User: The target is a LAGLIDADG homing endonuclease from Polyporales.

Target sequence: MILAQIYNKKRLINLEKSKFTLSDPLKAVLVGNILGDVYMIKLSAKANTRVVFRQGSINTEYLLYLYSLYQYFVATPPSISSITDKFIDKTRYNLSFTTLALPCFNQLYETFYVNGKKKKEYRLILLII

Starting minibinder: MKIDKSKLLLLFLTVNVKGKKYEVYVFIEGKYVYVYNPKTRKLKHFPKNSKDFLEKIVEYVTD

Backbone model:
Amino acid sequence: MILAQIYNKKRLINLEKSKFTLSDPLKAVLVGNILGDVYMIKLSAKANTRVVFRQGSINTEYLLYLYSLYQYFVATPPSISSITDKFIDKTRYNLSFTTLALPCFNQLYETFYVNGKKKKEYRLILLII
Amino acid sequence: MKIDKSKLLLLFLTVNVKGKKYEVYVFIEGKYVYVYNPKTRKLKHFPKNSKDFLEKIVEYVTD
């Protein structure tokens, strides 16, 4: 079981975005996952960055572990959604959560993304960290 | 994870399938995952090591 407390929508406060900080351990976990299935969304040069964590059914425990780590950065509950299968007999499901759009993620976005896409040359990026 | 028997750890999830949205409460007690469907007020469970974890949750809340 994840140690995450249930979100009470009425009890989540509006936090000032500048108060969110990405600790070195959480940054390291995020970097490792950006090389995998996690992706970042920054809608414009002026916008802050969201992080999307998504895993299929076989990796649900790992996603819930990630949720326990990043829940402070998230205002909405995790969501299960279906994936349309090419084969009509099967439906697959993902579990996902998305962070608030926060300035603490902007530096990592600029490190790993250009023009909305992950950079192809990860070796140079790893040397920076 | 340590479970305090005097307190329940409860995970709130949404399920978005076939254009419909459902809310579900999920918690682990002992060897089981419990799924509470607030719409039907039914509580069901399955083993926590099940590989079809998400499929079970969807099944339980949509019907």

Reply: All structures and binding changes discussed here are computed predictions, not laboratory measurements.

User: What does Leu54Val do to the binder?

Reply: It is predicted to be harmful. Leu54, on the binder's first helix, nestles among the target's Ser57, Thr60, Ile80, Tyr93, Asn94 and Leu95. Valine loses Asn94 and Leu95, and the pose shifts, suggesting that it is too short to fill this pocket. Leucine stays.

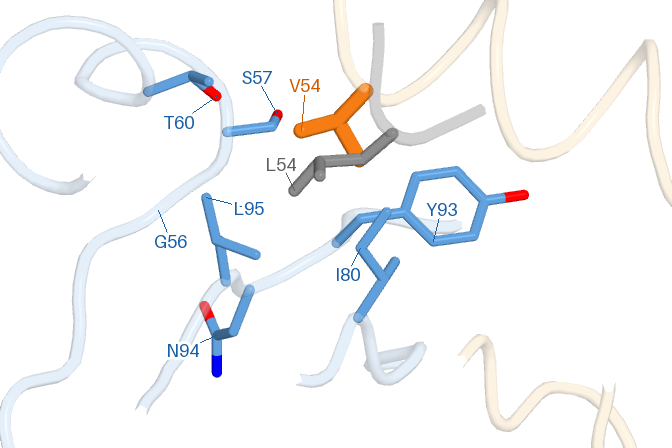
Leu54Val near the target's Ile80, Tyr93 and Leu95, with the old side chain gray, the new one orange and target residues blue. The close-ups each come from a single predicted structure, whose polar contacts are dashed; the text follows the consensus of the predictions, so the two can differ.

User: And Leu13Met, in the first strand?

Reply: This replacement is predicted to be harmless, with no clear benefit. Methionine gives up the target's Pro78 for Ile80 and Leu95, apparently an even trade of hydrophobic contacts. It is not kept.

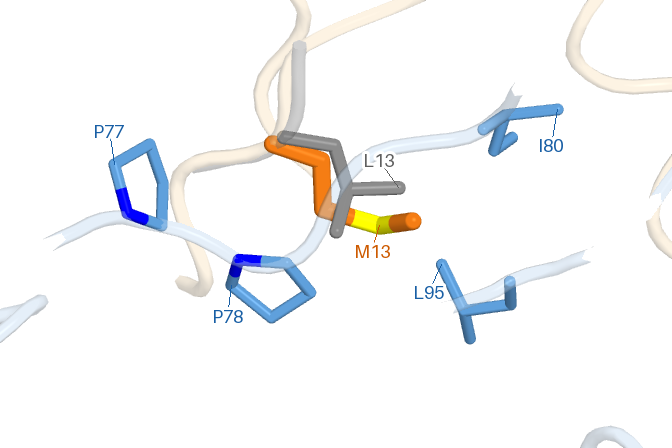
Leu13Met with the target's Pro78, Ile80 and Leu95.

User: What about Phe12Leu/Val17Tyr/Ile28Val/Leu54Glu?

Reply: That design is expected to be a weaker binder. Binder positions 12 and 17 still touch the target's Pro77 and Tyr93, respectively, and 28 makes no lasting contact. Glu54 hydrogen-bonds to the target's Thr60 but loses Asn94 and Leu95. A charge in this partly hydrophobic pocket is a plausible cause, though it is not isolated. The starting sequence remains the best design so far.

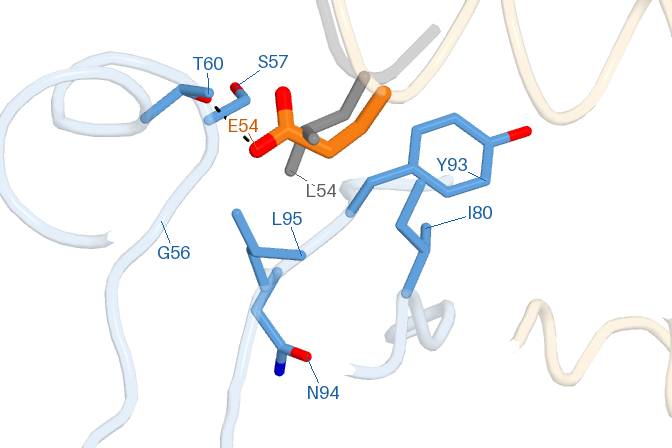
Leu54Glu with the target's Thr60, Ile80, Tyr93 and Leu95.

User: How does Glu55Gln fare?

Reply: By the model, it is about as likely to bind. This helix residue loses its hydrogen bond to the target's Ser57 but still rests against Tyr93 in a shifted pose, so the bond seems dispensable. Glutamate stays.

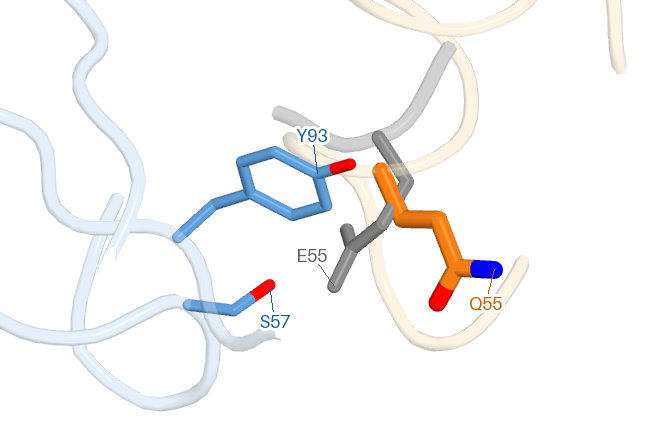
Glu55Gln with the target's Ser57 and Tyr93.

User: And Phe53Leu, in the same helix?

Reply: It is predicted to stabilize the complex. Leucine keeps phenylalanine's contact with the target's Thr60 and adds a backbone hydrogen bond to Ser57. The pose shifts, bringing the binder's Ile28 and Lys48 against the target's Glu61, and the binder's Leu13 against Leu95. The smaller side chain may let the binder settle more snugly. This becomes the best design so far.

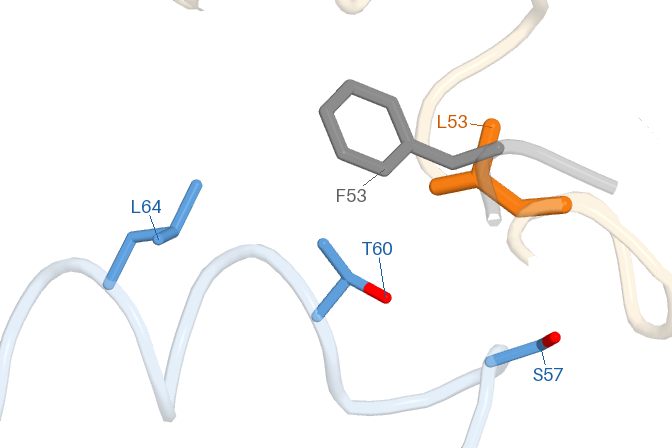
Phe53Leu with the target's Ser57, Thr60 and Leu64.

User: What happens with Val15Ala?

Reply: A much weaker binder is expected. Alanine still touches the target's Ile80, but its strand loses contacts with the target's Leu64 and Leu95, as well as the backbone hydrogen bond from binder Thr14 to target Pro78. Valine's bulk and preference for strands probably keep this segment seated, and it stays.

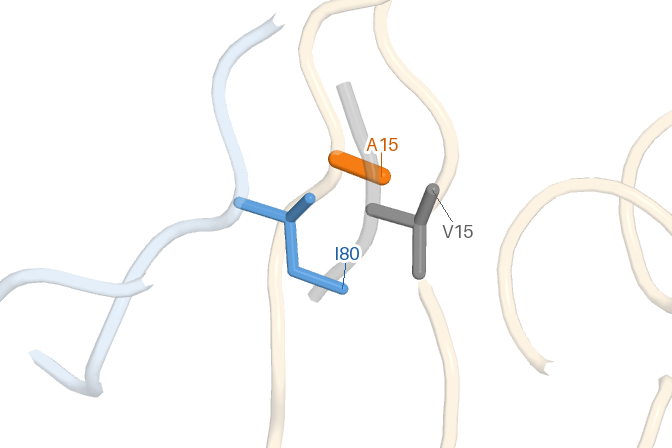
Val15Ala with the target's Ile80.

User: What about Leu54Asn?

Reply: The model makes it less likely to bind. Asparagine forms hydrogen bonds with the target's Thr60 and the backbone of Tyr93, but loses Gly56, Asn94 and Leu95. Polar bonds apparently cannot make up for leucine's hydrophobic fit, so the replacement is dropped.

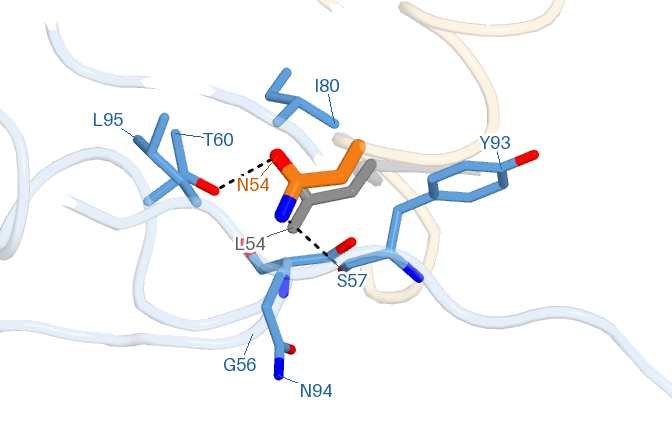
Leu54Asn with the target's Thr60, Tyr93, Asn94 and Leu95.

User: And Leu13Val/Val17Asp?

Reply: The pair is predicted to be helpful. Val13 keeps the target's Pro78 and swaps Leu95 for Ile80. Where Val17 only grazed the target's Tyr93, aspartate hydrogen-bonds to it, and the binder's Asn16 gains a hydrogen bond to the target's Ser81. These may secure the end of the strand, though neither replacement can be credited alone. Both join Phe53Leu in the best design so far.

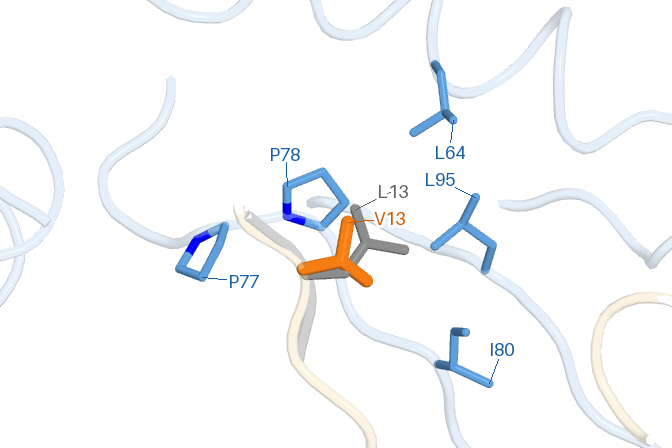
Leu13Val with the target's Pro78, Ile80 and Leu95.

User: What does Thr14Met/Asn16Gln/Ile57Leu/Val58Lys do?

Reply: It is predicted to destabilize the complex severely, leaving no reliable placement for the binder. Previously, the binder's Thr14 and Asn16 paired with the target's backbone at Pro78 and Ile80 and hydrogen-bonded to Ser79. On the binder's helix, Ile57 brushed the target's Ile80 and Val58 lay against Tyr93. Either the strand or the helix could be disrupted, and all four replacements are discarded.

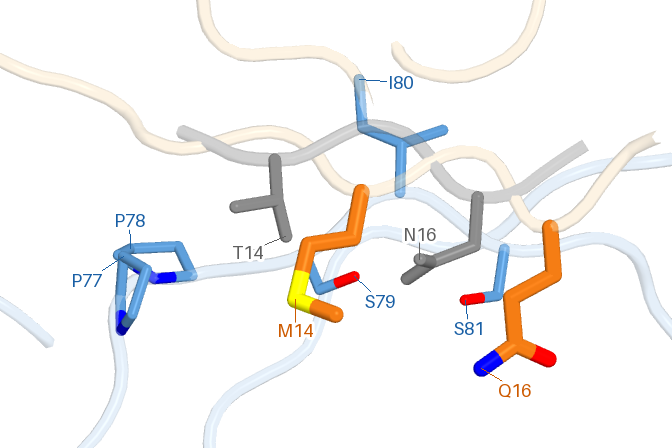
Asn16Gln and Thr14Met laid onto the earlier design's pose, with the target's Pro78, Ser79, Ile80 and Ser81.

User: How about Asp17Ser/Val26Phe?

Reply: This is expected to be a weaker binder. Phe26, in the second strand, makes fuller contact with the target's Leu64 than valine did. However, Ser17 loses the target's Tyr93, and the binder's Thr14 and Asn16 lose their hydrogen bonds to the target's Ser79. Either replacement could be responsible, and neither is kept.

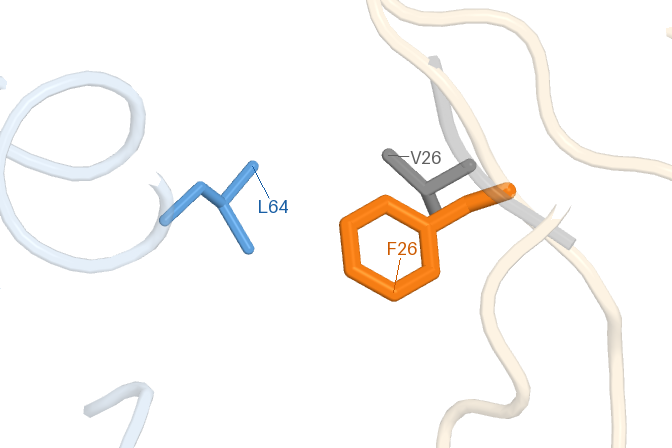
Val26Phe with the target's Leu64.

User: And Leu53Asn/Leu54Phe?

Reply: It is far less likely to bind, by the model, which finds no dependable arrangement of the complex. Both leucines made backbone hydrogen bonds to the target's Ser57, with one against Thr60 and the other in the pocket by Tyr93. Asparagine may be too polar or phenylalanine too bulky, but their effects cannot be separated. The leucines stay.

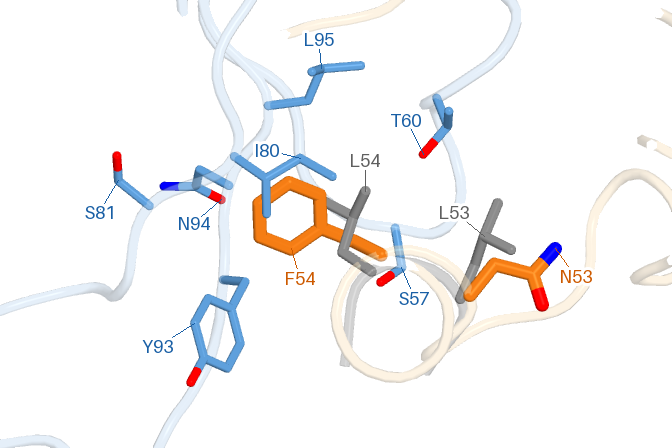
Leu54Phe and Leu53Asn laid onto the earlier design's pose, with the target's Ser57, Thr60, Ile80 and Tyr93.

User: What about Val13Met?

Reply: Predicted stability is essentially unchanged. Methionine keeps the target's Pro78 and Ile80 and also reaches Leu95, without evident reward. This position seems to accept several hydrophobic side chains, and valine is retained.

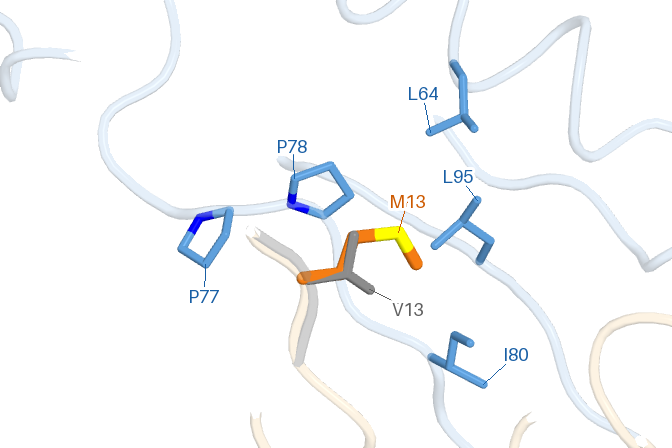
Val13Met with the target's Pro78, Ile80 and Leu95, the old binder laid onto the new pose.

User: What comes of Leu11Thr/Phe12Pro/Asn49Tyr/Lys51Pro?

Reply: This design is expected to be a stronger binder. Thr11 keeps the target's Leu64 and Tyr67 and adds Pro78, while Pro12 still meets Pro77. In the loop before the binder's helix, positions 49 and 51 formerly just skimmed the target. Now Tyr49 hydrogen-bonds to the target's Glu61, and Pro51 lies against Ile58 with a backbone hydrogen bond to Arg92. The binder's Glu55 also gains a salt bridge to that arginine, although the strand's hydrogen bonds to the target's Ser79 disappear. A better seated loop may contribute, but no replacement is isolated. All four enter the best design so far.

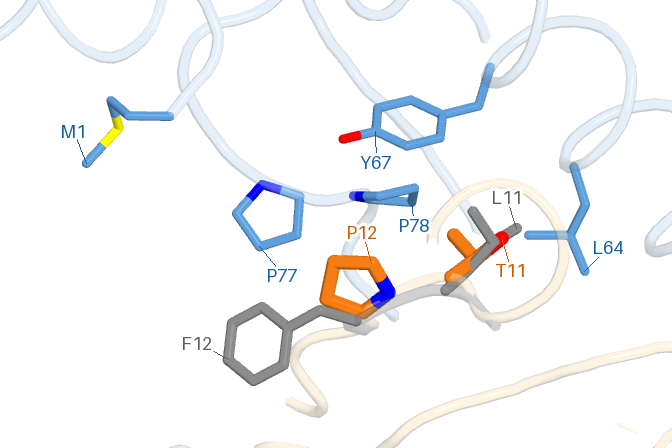
Leu11Thr and Phe12Pro with the target's Leu64, Tyr67, Pro77 and Pro78.

User: And Lys48His/Tyr49Glu/Asp52Ala/Glu55Tyr?

Reply: The combination is predicted to be harmful. His48 makes a hydrogen bond where lysine made a salt bridge to the target's Glu61, and Glu49 loses its hold on that residue, perhaps through charge repulsion. Ala52, like aspartate, hardly reaches the target's Ser57. Tyr55 still touches the target's Tyr93 but loses Ser57 and Arg92. Poorer charge matching is a possible explanation, and none is kept.

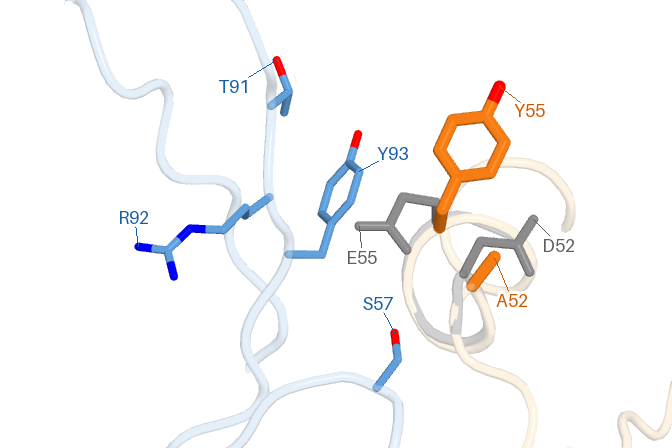
Glu55Tyr and Asp52Ala with the target's Ser57, Arg92 and Tyr93.

User: What does Thr14Ile do?

Reply: It is predicted to be harmless. Isoleucine preserves the backbone hydrogen bonds to the target's Pro78 and Ile80, still touches Ser79 and adds Pro77. Both side chains are beta-branched and suit a strand, which may matter more here than a hydroxyl. With no clear gain, threonine stays.

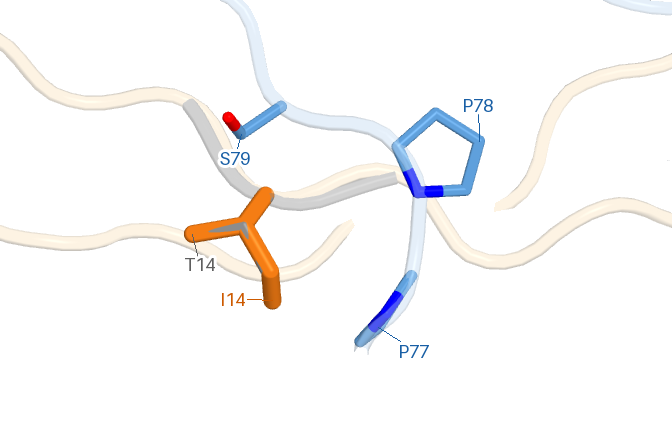
Thr14Ile with the target's Pro77, Pro78 and Ser79.

User: How does Ile28Lys/Leu54Thr fare?

Reply: The prediction is a strongly destabilized complex. Lys28 forms a salt bridge with the target's Glu61 but loses Leu64, while the binder's Lys48 and Tyr49 lose their bonds to that glutamate. Thr54 hydrogen-bonds to the target's Thr60 but loses Gly56, Asn94 and Leu95. Both replacements trade hydrophobic contact for polar bonds, so either may contribute. They are dropped.

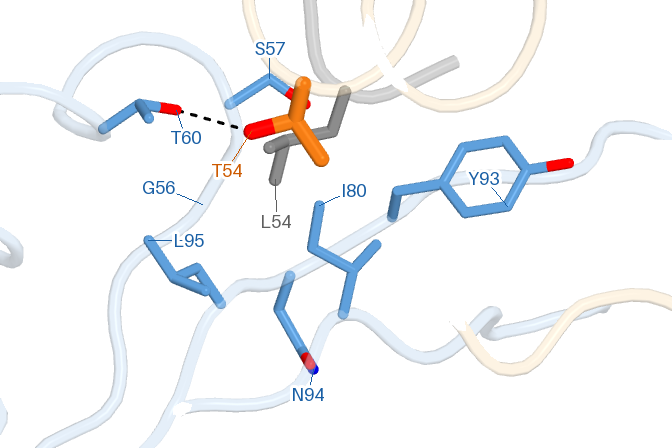
Leu54Thr with the target's Thr60, Ile80, Tyr93 and Leu95.

User: And Leu8Phe/Pro12Arg?

Reply: By the model, binding is about equally likely. Binder loop position 8 has no persistent target contact either way. Arg12 only brushes the target's Pro77 and Pro78, suggesting that proline's closer contact with Pro77 matters little. Neither is adopted.

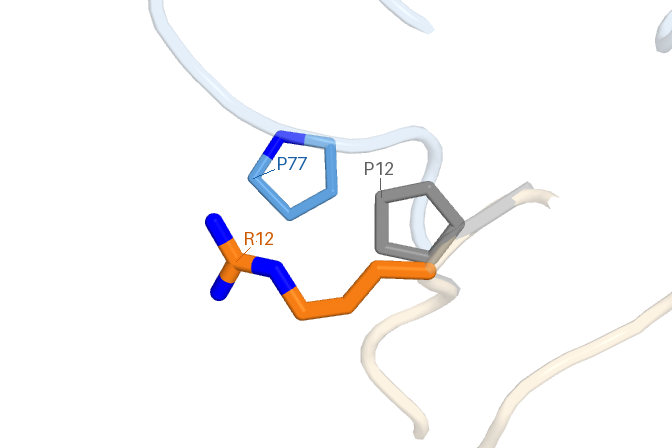
Pro12Arg with the target's Pro77.

User: What about Thr14Ile/Asp17His/Val33Ala/Glu55Arg?

Reply: It is expected to be a comparable binder. Ile14 preserves the strand pairing, and binder position 33 stays away from the target. His17 loses the hydrogen bond to the target's Tyr93, Arg55 loses Ser57 and Arg92, and the binder's Tyr49 and Pro51 lose their hydrogen bonds too. The binder's Val26 and Ile57 gain contact with the target's Leu64 and Ile80, which might compensate, but the contacts do not fully explain the result. The best design so far stands.

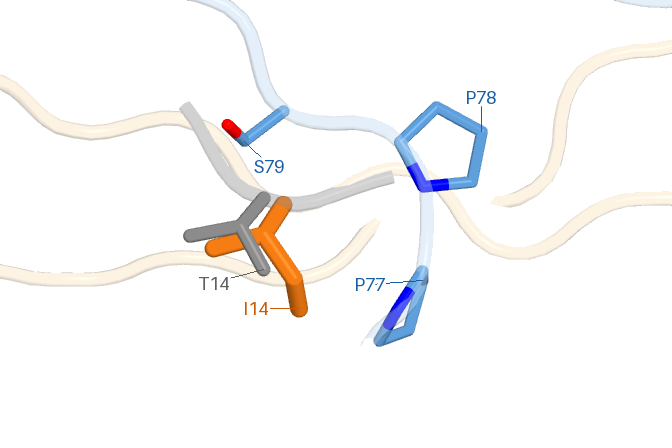
Thr14Ile with the target's Pro77, Pro78 and Ser79.

User: And Ile28Leu?

Reply: This replacement is predicted to be harmless but no improvement. Leucine lies against the target's Glu61 and Leu64 just as isoleucine does, so either shape seems to fit. Isoleucine stays.

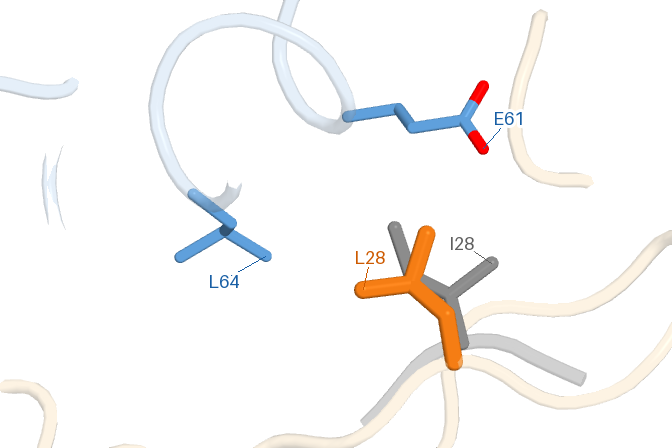
Ile28Leu with the target's Glu61 and Leu64.

User: Which design is best overall?

Reply: The one carrying Leu11Thr/Phe12Pro/Leu13Val/Val17Asp/Asn49Tyr/Lys51Pro/Phe53Leu. It is expected to be a much stronger binder than the starting design, and its interface is modelled with confidence.

Final sequence: MKIDKSKLLLTPVTVNDKGKKYEVYVFIEGKYVYVYNPKTRKLKHFPKYSPDLLEKIVEYVTD

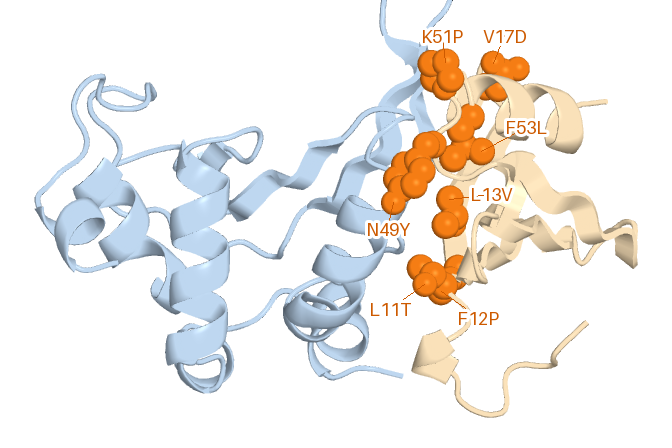
The whole final complex, with the target pale blue, the binder pale orange and side chains that differ from the start as orange spheres.

User: What does this target want from a binder?

Reply: The predictions favor a strand that pairs with the target's backbone from Pro78 to Ile80 through binder positions 14 and 16. Threonine or isoleucine suits 14, valine at 15 covers the target's Ile80, and Asn16 bonds to its Ser81. On the binder's helix, they favor leucine at 54, filling the pocket by the target's Ile80, Tyr93, Asn94 and Leu95, and leucine over phenylalanine at 53.

Around this core, binder positions 13 and 28 accept more than one aliphatic side chain, and 12 is permissive. The best design also pairs its Lys48 and Tyr49 with the target's Glu61, its Glu55 with Arg92 and its Asp17 with Tyr93, although several of these bonds can be lost without a predicted penalty.

The predictions argue against shrinking the binder's Val15 to alanine and, most consistently, against replacing its Leu54. Every design with a shorter, polar, charged or aromatic residue there is expected to bind more weakly, even when it gains hydrogen bonds.